Substitutions in a minibinder against a Neokomagataea antibiotic biosynthesis monooxygenase

The target is an antibiotic biosynthesis monooxygenase from Neokomagataea.

Target sequence: MSHAVHVVAIIRVTPERAPELEAELARCLRDTRKEEGSVSYQISKDLEDIGRFTAVEEWASQAAFEAHLKAPHFQALAALSEKLEAKLDIMQLQPLDPAA

Starting binder sequence: MLSREEAFARELRAASGPDLMYLSFIANRARSVRIRGDVIDVLLSSGRVARAYLDADGRARLDWPAFEPGSPSAERLARALLRAYRRVLERYR

Here is the predicted structure of the unmutated complex.
């Protein structure tokens, strides 16, 4: 049985590095939205911290998420993040059930 | 016959399941691995080293700039690395 995968990722760099990271995030956003298993994928800039970006993601299945993690556009972002000394915090989440 | 380090590198590249999210930041960029007891050093293609180890309380720790030290994500990546190594040891006993 396939279950949707929900992810939130927070990515922080110094303000000086933010323009370069944003450009790569925009490329990754465009390519990720083309993936068959991407249900929703949004990356947003923090309104108070220029160097902070948040990704909110839903994937149709674990297999779809795993394909994303192996994709060239994800790997390019990961490599740039290391180069820029980005700080990452990544969470897999289960949405609360409102009927509980 | 693969060395422990070569077997570990292959394990990282073959990762799947819950650990893949964390291992994906290292696996394709690992140039070499050194393992001493419970300490794993991954030399990355950038020249930087990601170190995973168990602290005195048995908690998994990660020393690598791409994750905030002491954060839950850093701990999860460190645990993923240590689990991958344990699987290699169990396979090649």
């Amino acid at each position: 049985m396939s279950h949707a995968v929900h992810v939130v990722a927070i990515i922080r760099v110094t303000p000086e590095r933010a323009p370069e990271l944003e450009a790569e995030l925009a490329r990754c956003l465009r390519d990720t939205r083309k993936e068959e298993g991407s249900v929703s994928y949004q990356i947003s800039k923090d309104l108070e911290d220029i160097g902070r970006f948040t990704a909110v993601e839903e994937w149709a299945s674990q297999a779809a998420f795993e394909a994303h993690l192996k994709a060239p556009h994800f790997q390019a972002l990961a490599a740039l993040s290391e180069k820029l000394e980005a700080k990452l915090d990544i969470m897999q989440l289960q949405p609360l059930d409102p009927a509980a | 016959m693969l060395s422990r380090e070569e077997a570990f590198a292959r394990e990282l590249r073959a990762a799947s399941g819950p650990d893949l999210m964390y291992l994906s930041f290292i696996a394709n960029r690992a140039r070499s691995v050194r393992i001493r007891g419970d300490v794993i050093d991954v030399l990355l293609s950038s020249g930087r080293v990601a170190r995973a180890y168990l602290d005195a309380d048995g908690r998994a720790r990660l020393d690598w700039p791409a994750f905030e030290p002491g954060s839950p994500s850093a701990e999860r990546l460190a645990r993923a690395l240590l689990r991958a190594y344990r699987r290699v040891l169990e396979r090649y006993r």

All structures and binding outcomes described here are computational predictions, and none has been measured experimentally.

The first variant carries S16E, in a binder loop, and is predicted to be neutral. Ser16 only grazes the target's Glu66, and the longer glutamate does the same, so the added negative charge appears to matter little. Elsewhere, the binder's Tyr22 gains contact with target Ile90 and its Glu68 forms a backbone hydrogen bond with target Leu88, while its Ser24 loses contact with target Phe74. The starting design remains the running best.

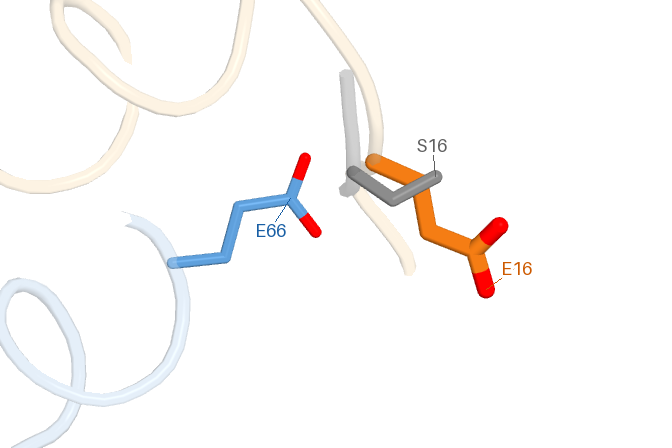
S16E beside target Glu66, with the old side chain in gray, the new one in orange and the target in blue. Here and below, any dashes link polar atoms that lie close in one sampled model; the discussion ignores those that don't recur across predictions.

G17N and E68I, both in binder loops, together rank worse than the running best. The backbone of Gly17 hydrogen-bonds to target Glu66, whereas Asn17 makes no lasting contact. Glu68 forms a salt bridge with target Arg12, which the uncharged isoleucine cannot reproduce. The binder's second helix also loses contacts with target Val7, Leu69 and Gln75, which may mean that glycine helps seat this helix. Either substitution could be responsible, and neither is kept.

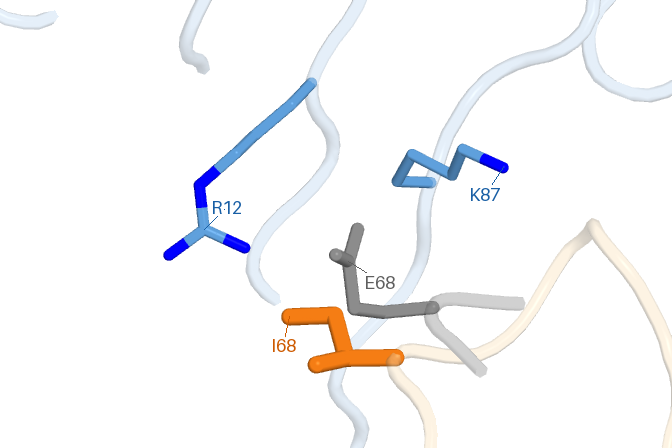
The E68I substitution with target Arg12 and Lys87.

The loop substitution A66N is predicted to improve binding greatly. Ala66 pairs with target Leu88 through a backbone-to-backbone hydrogen bond. Asparagine preserves this pairing, lies against target Glu82 and adds hydrogen bonds to the backbone of target Ser81 and Ala86, where a helix gives way to a loop. Backbone groups at a helix end often lack partners, and supplying them with a short amide is the likely source of the gain. This variant becomes the running best.

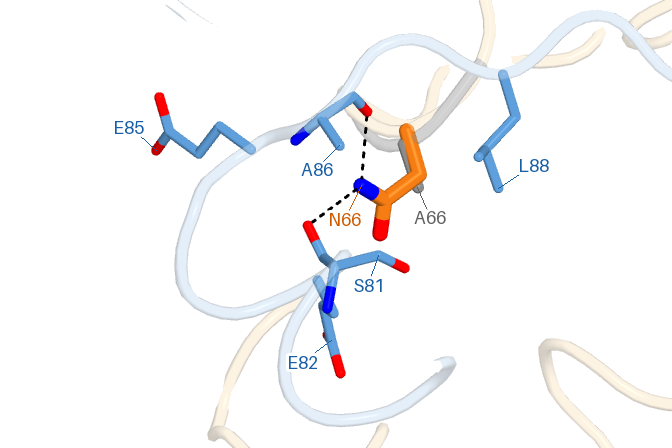
A66N among target Ser81, Glu82, Glu85, Ala86 and Leu88.

With S16H, the ranking is essentially unchanged. Histidine, like the serine it replaces in the binder loop, only brushes target Glu66. Its ring finds no new partner, and the substitution is not carried forward.

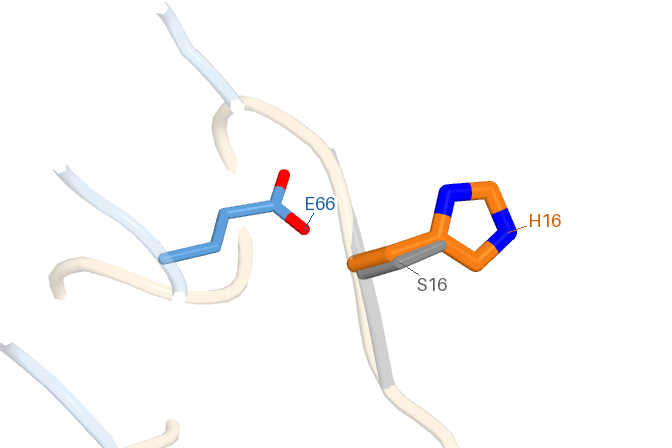
S16H next to target Glu66.

The next variant combines S24L and R29M in the binder's second helix, and the modelled interface deteriorates sharply. Ser24 sits against target Leu69 and Phe74, with its backbone hydrogen-bonded to Gln75. Leucine keeps Leu69 but otherwise meets target Glu66 and Lys70, suggesting that it does not fit where serine sits. Arg29 touches target Ala79 and forms a salt bridge with Glu82, whereas methionine merely rests against that glutamate. The binder's Arg48 picks up a salt bridge to Glu82, but its Gly17 and Trp64 lose their respective contacts with target Glu66 and Glu82. Added bulk and lost charge may both contribute, and the pair is discarded.

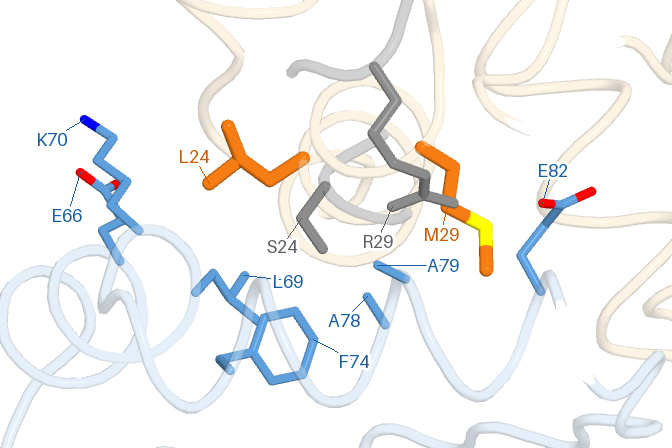
S24L and R29M with target Glu66, Leu69, Lys70, Phe74, Ala78, Ala79 and Glu82.

For F67Y, in a binder loop, the predicted effect is negative. Both rings lie against target Leu88, so the contacts do not explain the difference. One possibility is that the added hydroxyl is poorly accommodated beside this nonpolar part of a target strand. The binder keeps Phe67.

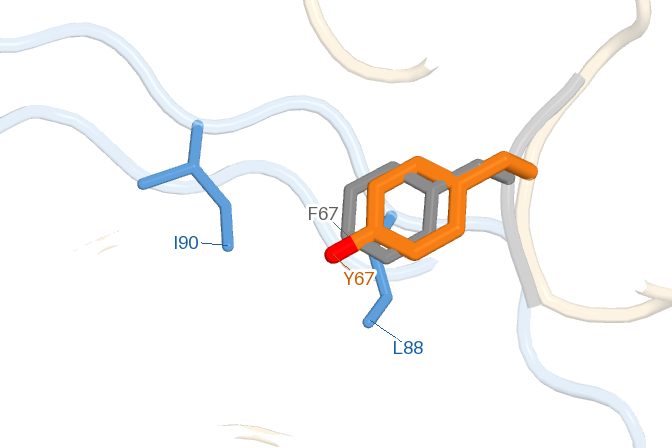
F67Y beside target Leu88 and Ile90.

Y53W, in the binder's third strand, is predicted to be beneficial. Neither tyrosine nor tryptophan makes persistent contact with the target, so the effect is presumably indirect. In the binder's interface loop, Pro65, Asn66 and Glu68 gain contacts with target Glu85, Leu88 and Lys87, respectively, while binder Arg48 and Asn66 each give up an interaction with target Glu82. The larger ring may adjust how the binder's fold presents this loop. Y53W joins A66N in the running best.

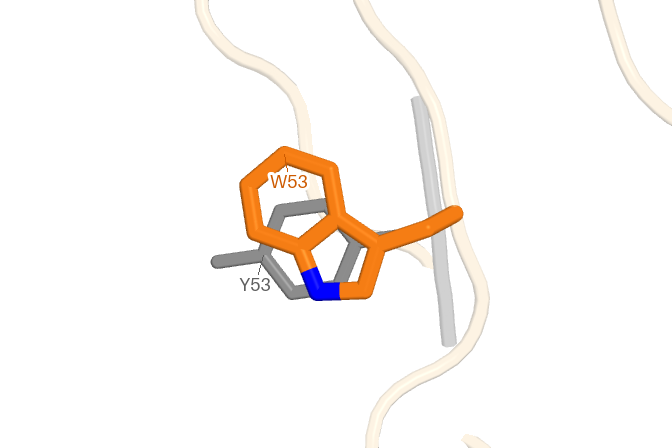
Y53W, with no target residue near enough to be drawn.

S73H, in the binder's third helix, ranks about level with the running best. Ser73 hydrogen-bonds to target Asp89 and to the backbone of Ile90. Histidine keeps the latter bond and leans against both residues. Binder Ala15 and Leu20 gain contacts with target Lys70, but others disappear, including those of binder Met21 with target Val7 and binder Tyr22 with the target Ile90 backbone. Gains and losses seem to cancel, and Ser73 stays.

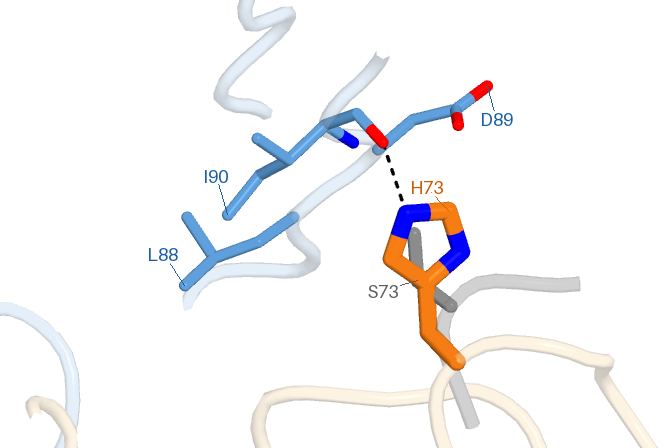
S73H alongside target Leu88, Asp89 and Ile90.

On its own, S24M is predicted to impair binding. Methionine at this site in the second helix retains the contact with target Leu69 and the backbone hydrogen bond to Gln75, but exchanges target Phe74 for Lys70, as leucine does in the earlier pair. Loss of the Phe74 contact is unlikely to be the whole explanation, since the neutral S16E variant loses it too. More plausibly, the binder and target helices approach too closely here to suit a large side chain. The running best keeps Ser24.

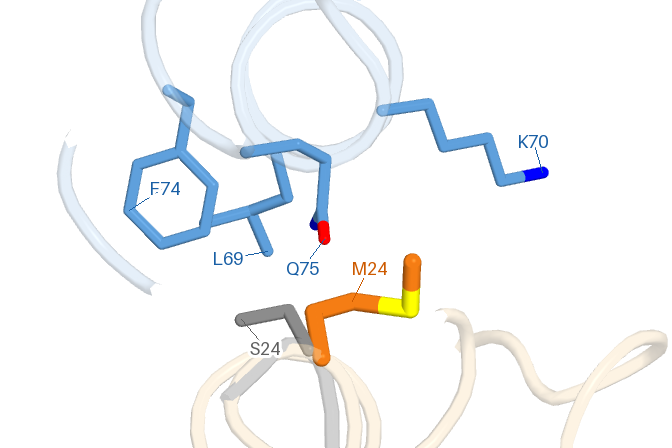
S24M with target Leu69, Lys70, Phe74 and Gln75.

A variant with A9M in the binder's first helix and N28A in its second ranks better. Position 9 has no consistent contact with the target before or after, and Ala28 touches target Gln75 just as Asn28 does. The only new interaction is a restored hydrogen bond from binder Arg48 to the backbone of target Glu82. Methionine might improve packing within the binder, and alanine favors a helix more than asparagine does, but their contributions cannot be separated. Both substitutions enter the running best.

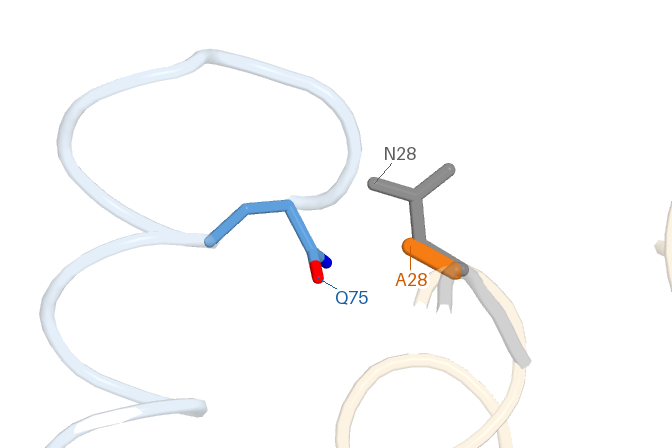
The N28A substitution beside target Gln75.

S16R is predicted to have no appreciable effect. Arginine reaches from the binder loop to form a salt bridge with target Glu66, which serine scarcely contacts. An ion pair at the edge of an interface may only just repay the cost of shedding water and ordering a long side chain, which would fit the similar results with glutamate and histidine. Ser16 is retained.

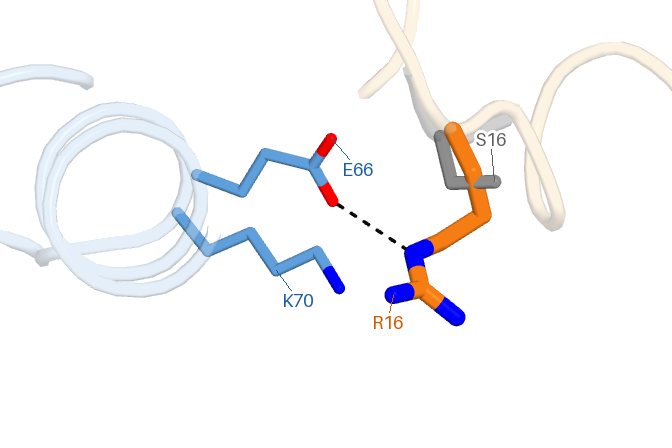
S16R near target Glu66 and Lys70.

Together, A28I in the second helix and N66H in the interface loop are predicted to be strongly deleterious. Ile28 contacts target Phe74 in place of Gln75, while binder Ser24 loses its hold on both and binder Arg29 shifts from target Ala79 to Ala78. This suggests that the branched side chain displaces the helix. His66 keeps the backbone pairing with target Leu88 and the hydrogen bond to Ala86, and touches more of the surrounding surface, but lacks asparagine's bond to the target Ser81 backbone. The penalty cannot be assigned to either substitution alone, and both are dropped.

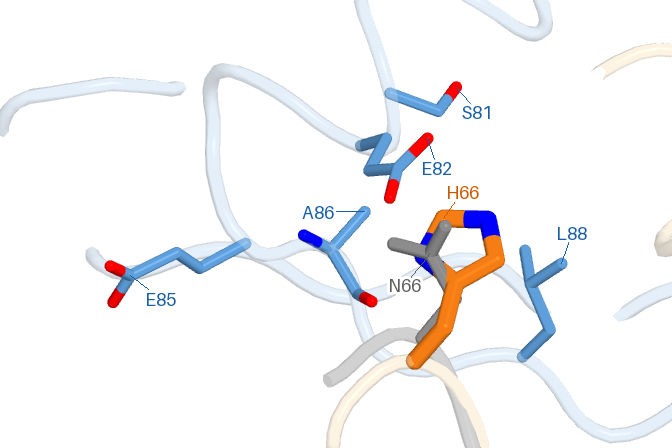
The N66H substitution among target Ser81, Glu82, Glu85, Ala86 and Leu88.

The modelled interface neither improves nor deteriorates with L20M, in the binder's second helix. Leu20 lies against target Glu66 and Leu69, and methionine keeps these contacts while extending to Lys70. Either nonpolar side chain seems able to cover this patch of the target helix, and the running best is unchanged.

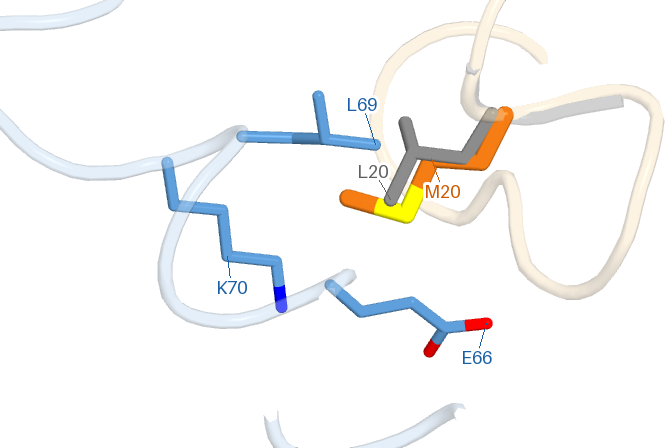
L20M with target Glu66, Leu69 and Lys70.

R29S, further along the same helix, ranks worse. Arg29 lies across target Ala79 and Glu82 and forms a salt bridge with the latter, while serine retains only a simple contact with Glu82. The backbone hydrogen bonds from binder Gly17 to target Gln62 and from binder Ser24 to target Gln75 also disappear, and new packing elsewhere evidently does not compensate. The result suggests that a long, positively charged side chain is useful opposite Glu82, consistent with the earlier variant containing R29M. Arg29 stays.

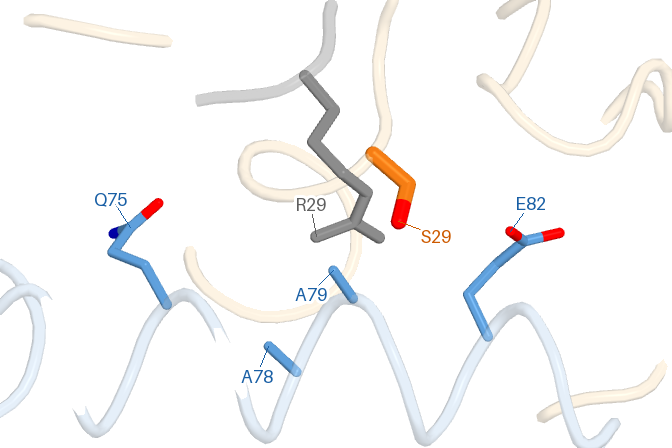
R29S with target Gln75, Ala78, Ala79 and Glu82.

The binder loop substitution S46T is predicted to be neutral. Threonine preserves serine's hydrogen bond to target Glu82 and adds some packing against it. The shared hydroxyl probably does the same job in both, with little benefit from the extra methyl group, and the substitution is not adopted.

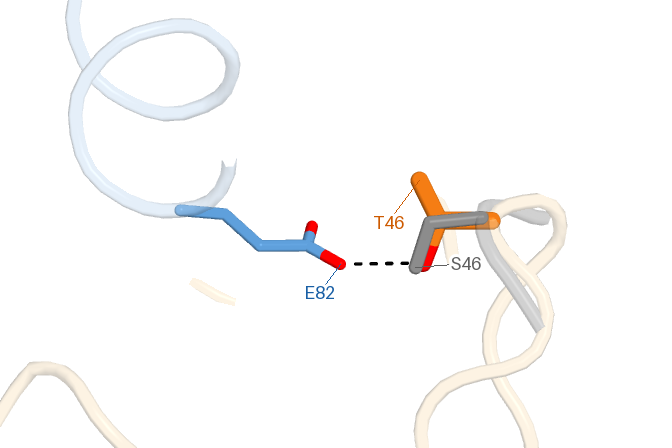
S46T beside target Glu82.

E68D leaves the ranking about where it is. The shorter aspartate loses contact with target Lys87 but still reaches from the binder loop to form the salt bridge with target Arg12. Charge therefore seems to matter more than length here, in keeping with the variant containing E68I, although that one also alters binder Gly17. Glu68 is retained.

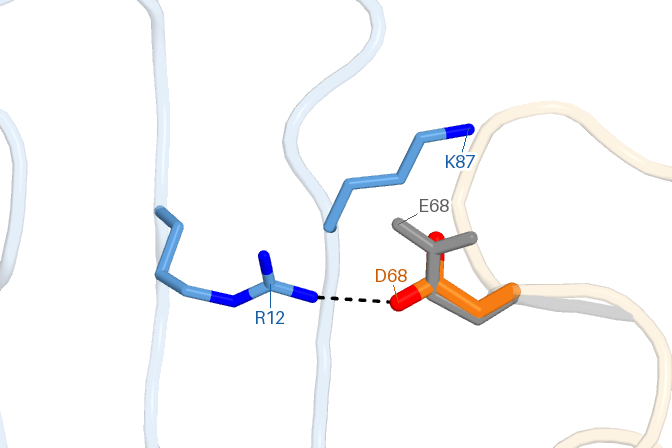
E68D with target Arg12 and Lys87.

The best design overall carries A9M, N28A, Y53W and A66N. It ranks far better than the starting design, and its interface is predicted with confidence.

Final binder sequence: MLSREEAFMRELRAASGPDLMYLSFIAARARSVRIRGDVIDVLLSSGRVARAWLDADGRARLDWPNFEPGSPSAERLARALLRAYRRVLERYR

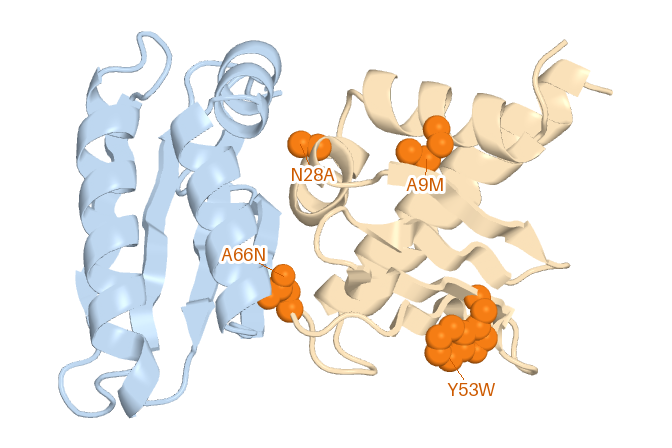
The final complex, with the target in pale blue, the binder in pale orange and the side chains that differ from the start as orange spheres.

The predictions favor a binder that combines a nonpolar center with well-placed polar groups around it. In the modelled complex, binder Met21, Phe25 and Phe67 cover the surface formed by target Val7, Phe65, Phe74, Leu88 and Ile90. Of these positions only 67 is varied, and there phenylalanine is preferred to tyrosine. The clearest predicted gain comes from asparagine at binder position 66, whose amide bonds to the backbone of target Ser81 and Ala86 while its own backbone pairs with Leu88. Complementary charge is also favored, with arginine at binder position 29 facing target Glu82 and either acidic residue at 68 facing target Arg12. Binder Arg48 pairs with target Glu85, and a hydroxyl at binder position 46 bonds to Glu82.

Where the helices meet, the better-ranked designs have small binder residues, namely Gly17, Ser24 and Ala28, although only position 24 is tested alone. Away from the interface, the predictions favor binder Trp53, and Met9 in combination with Ala28. They argue against bulk at position 24, against removing the charge at 29, and against the G17N/E68I and A28I/N66H pairs. Extra contacts from binder positions 16, 20, 46 and 73 are tolerated but bring no predicted gain in binding.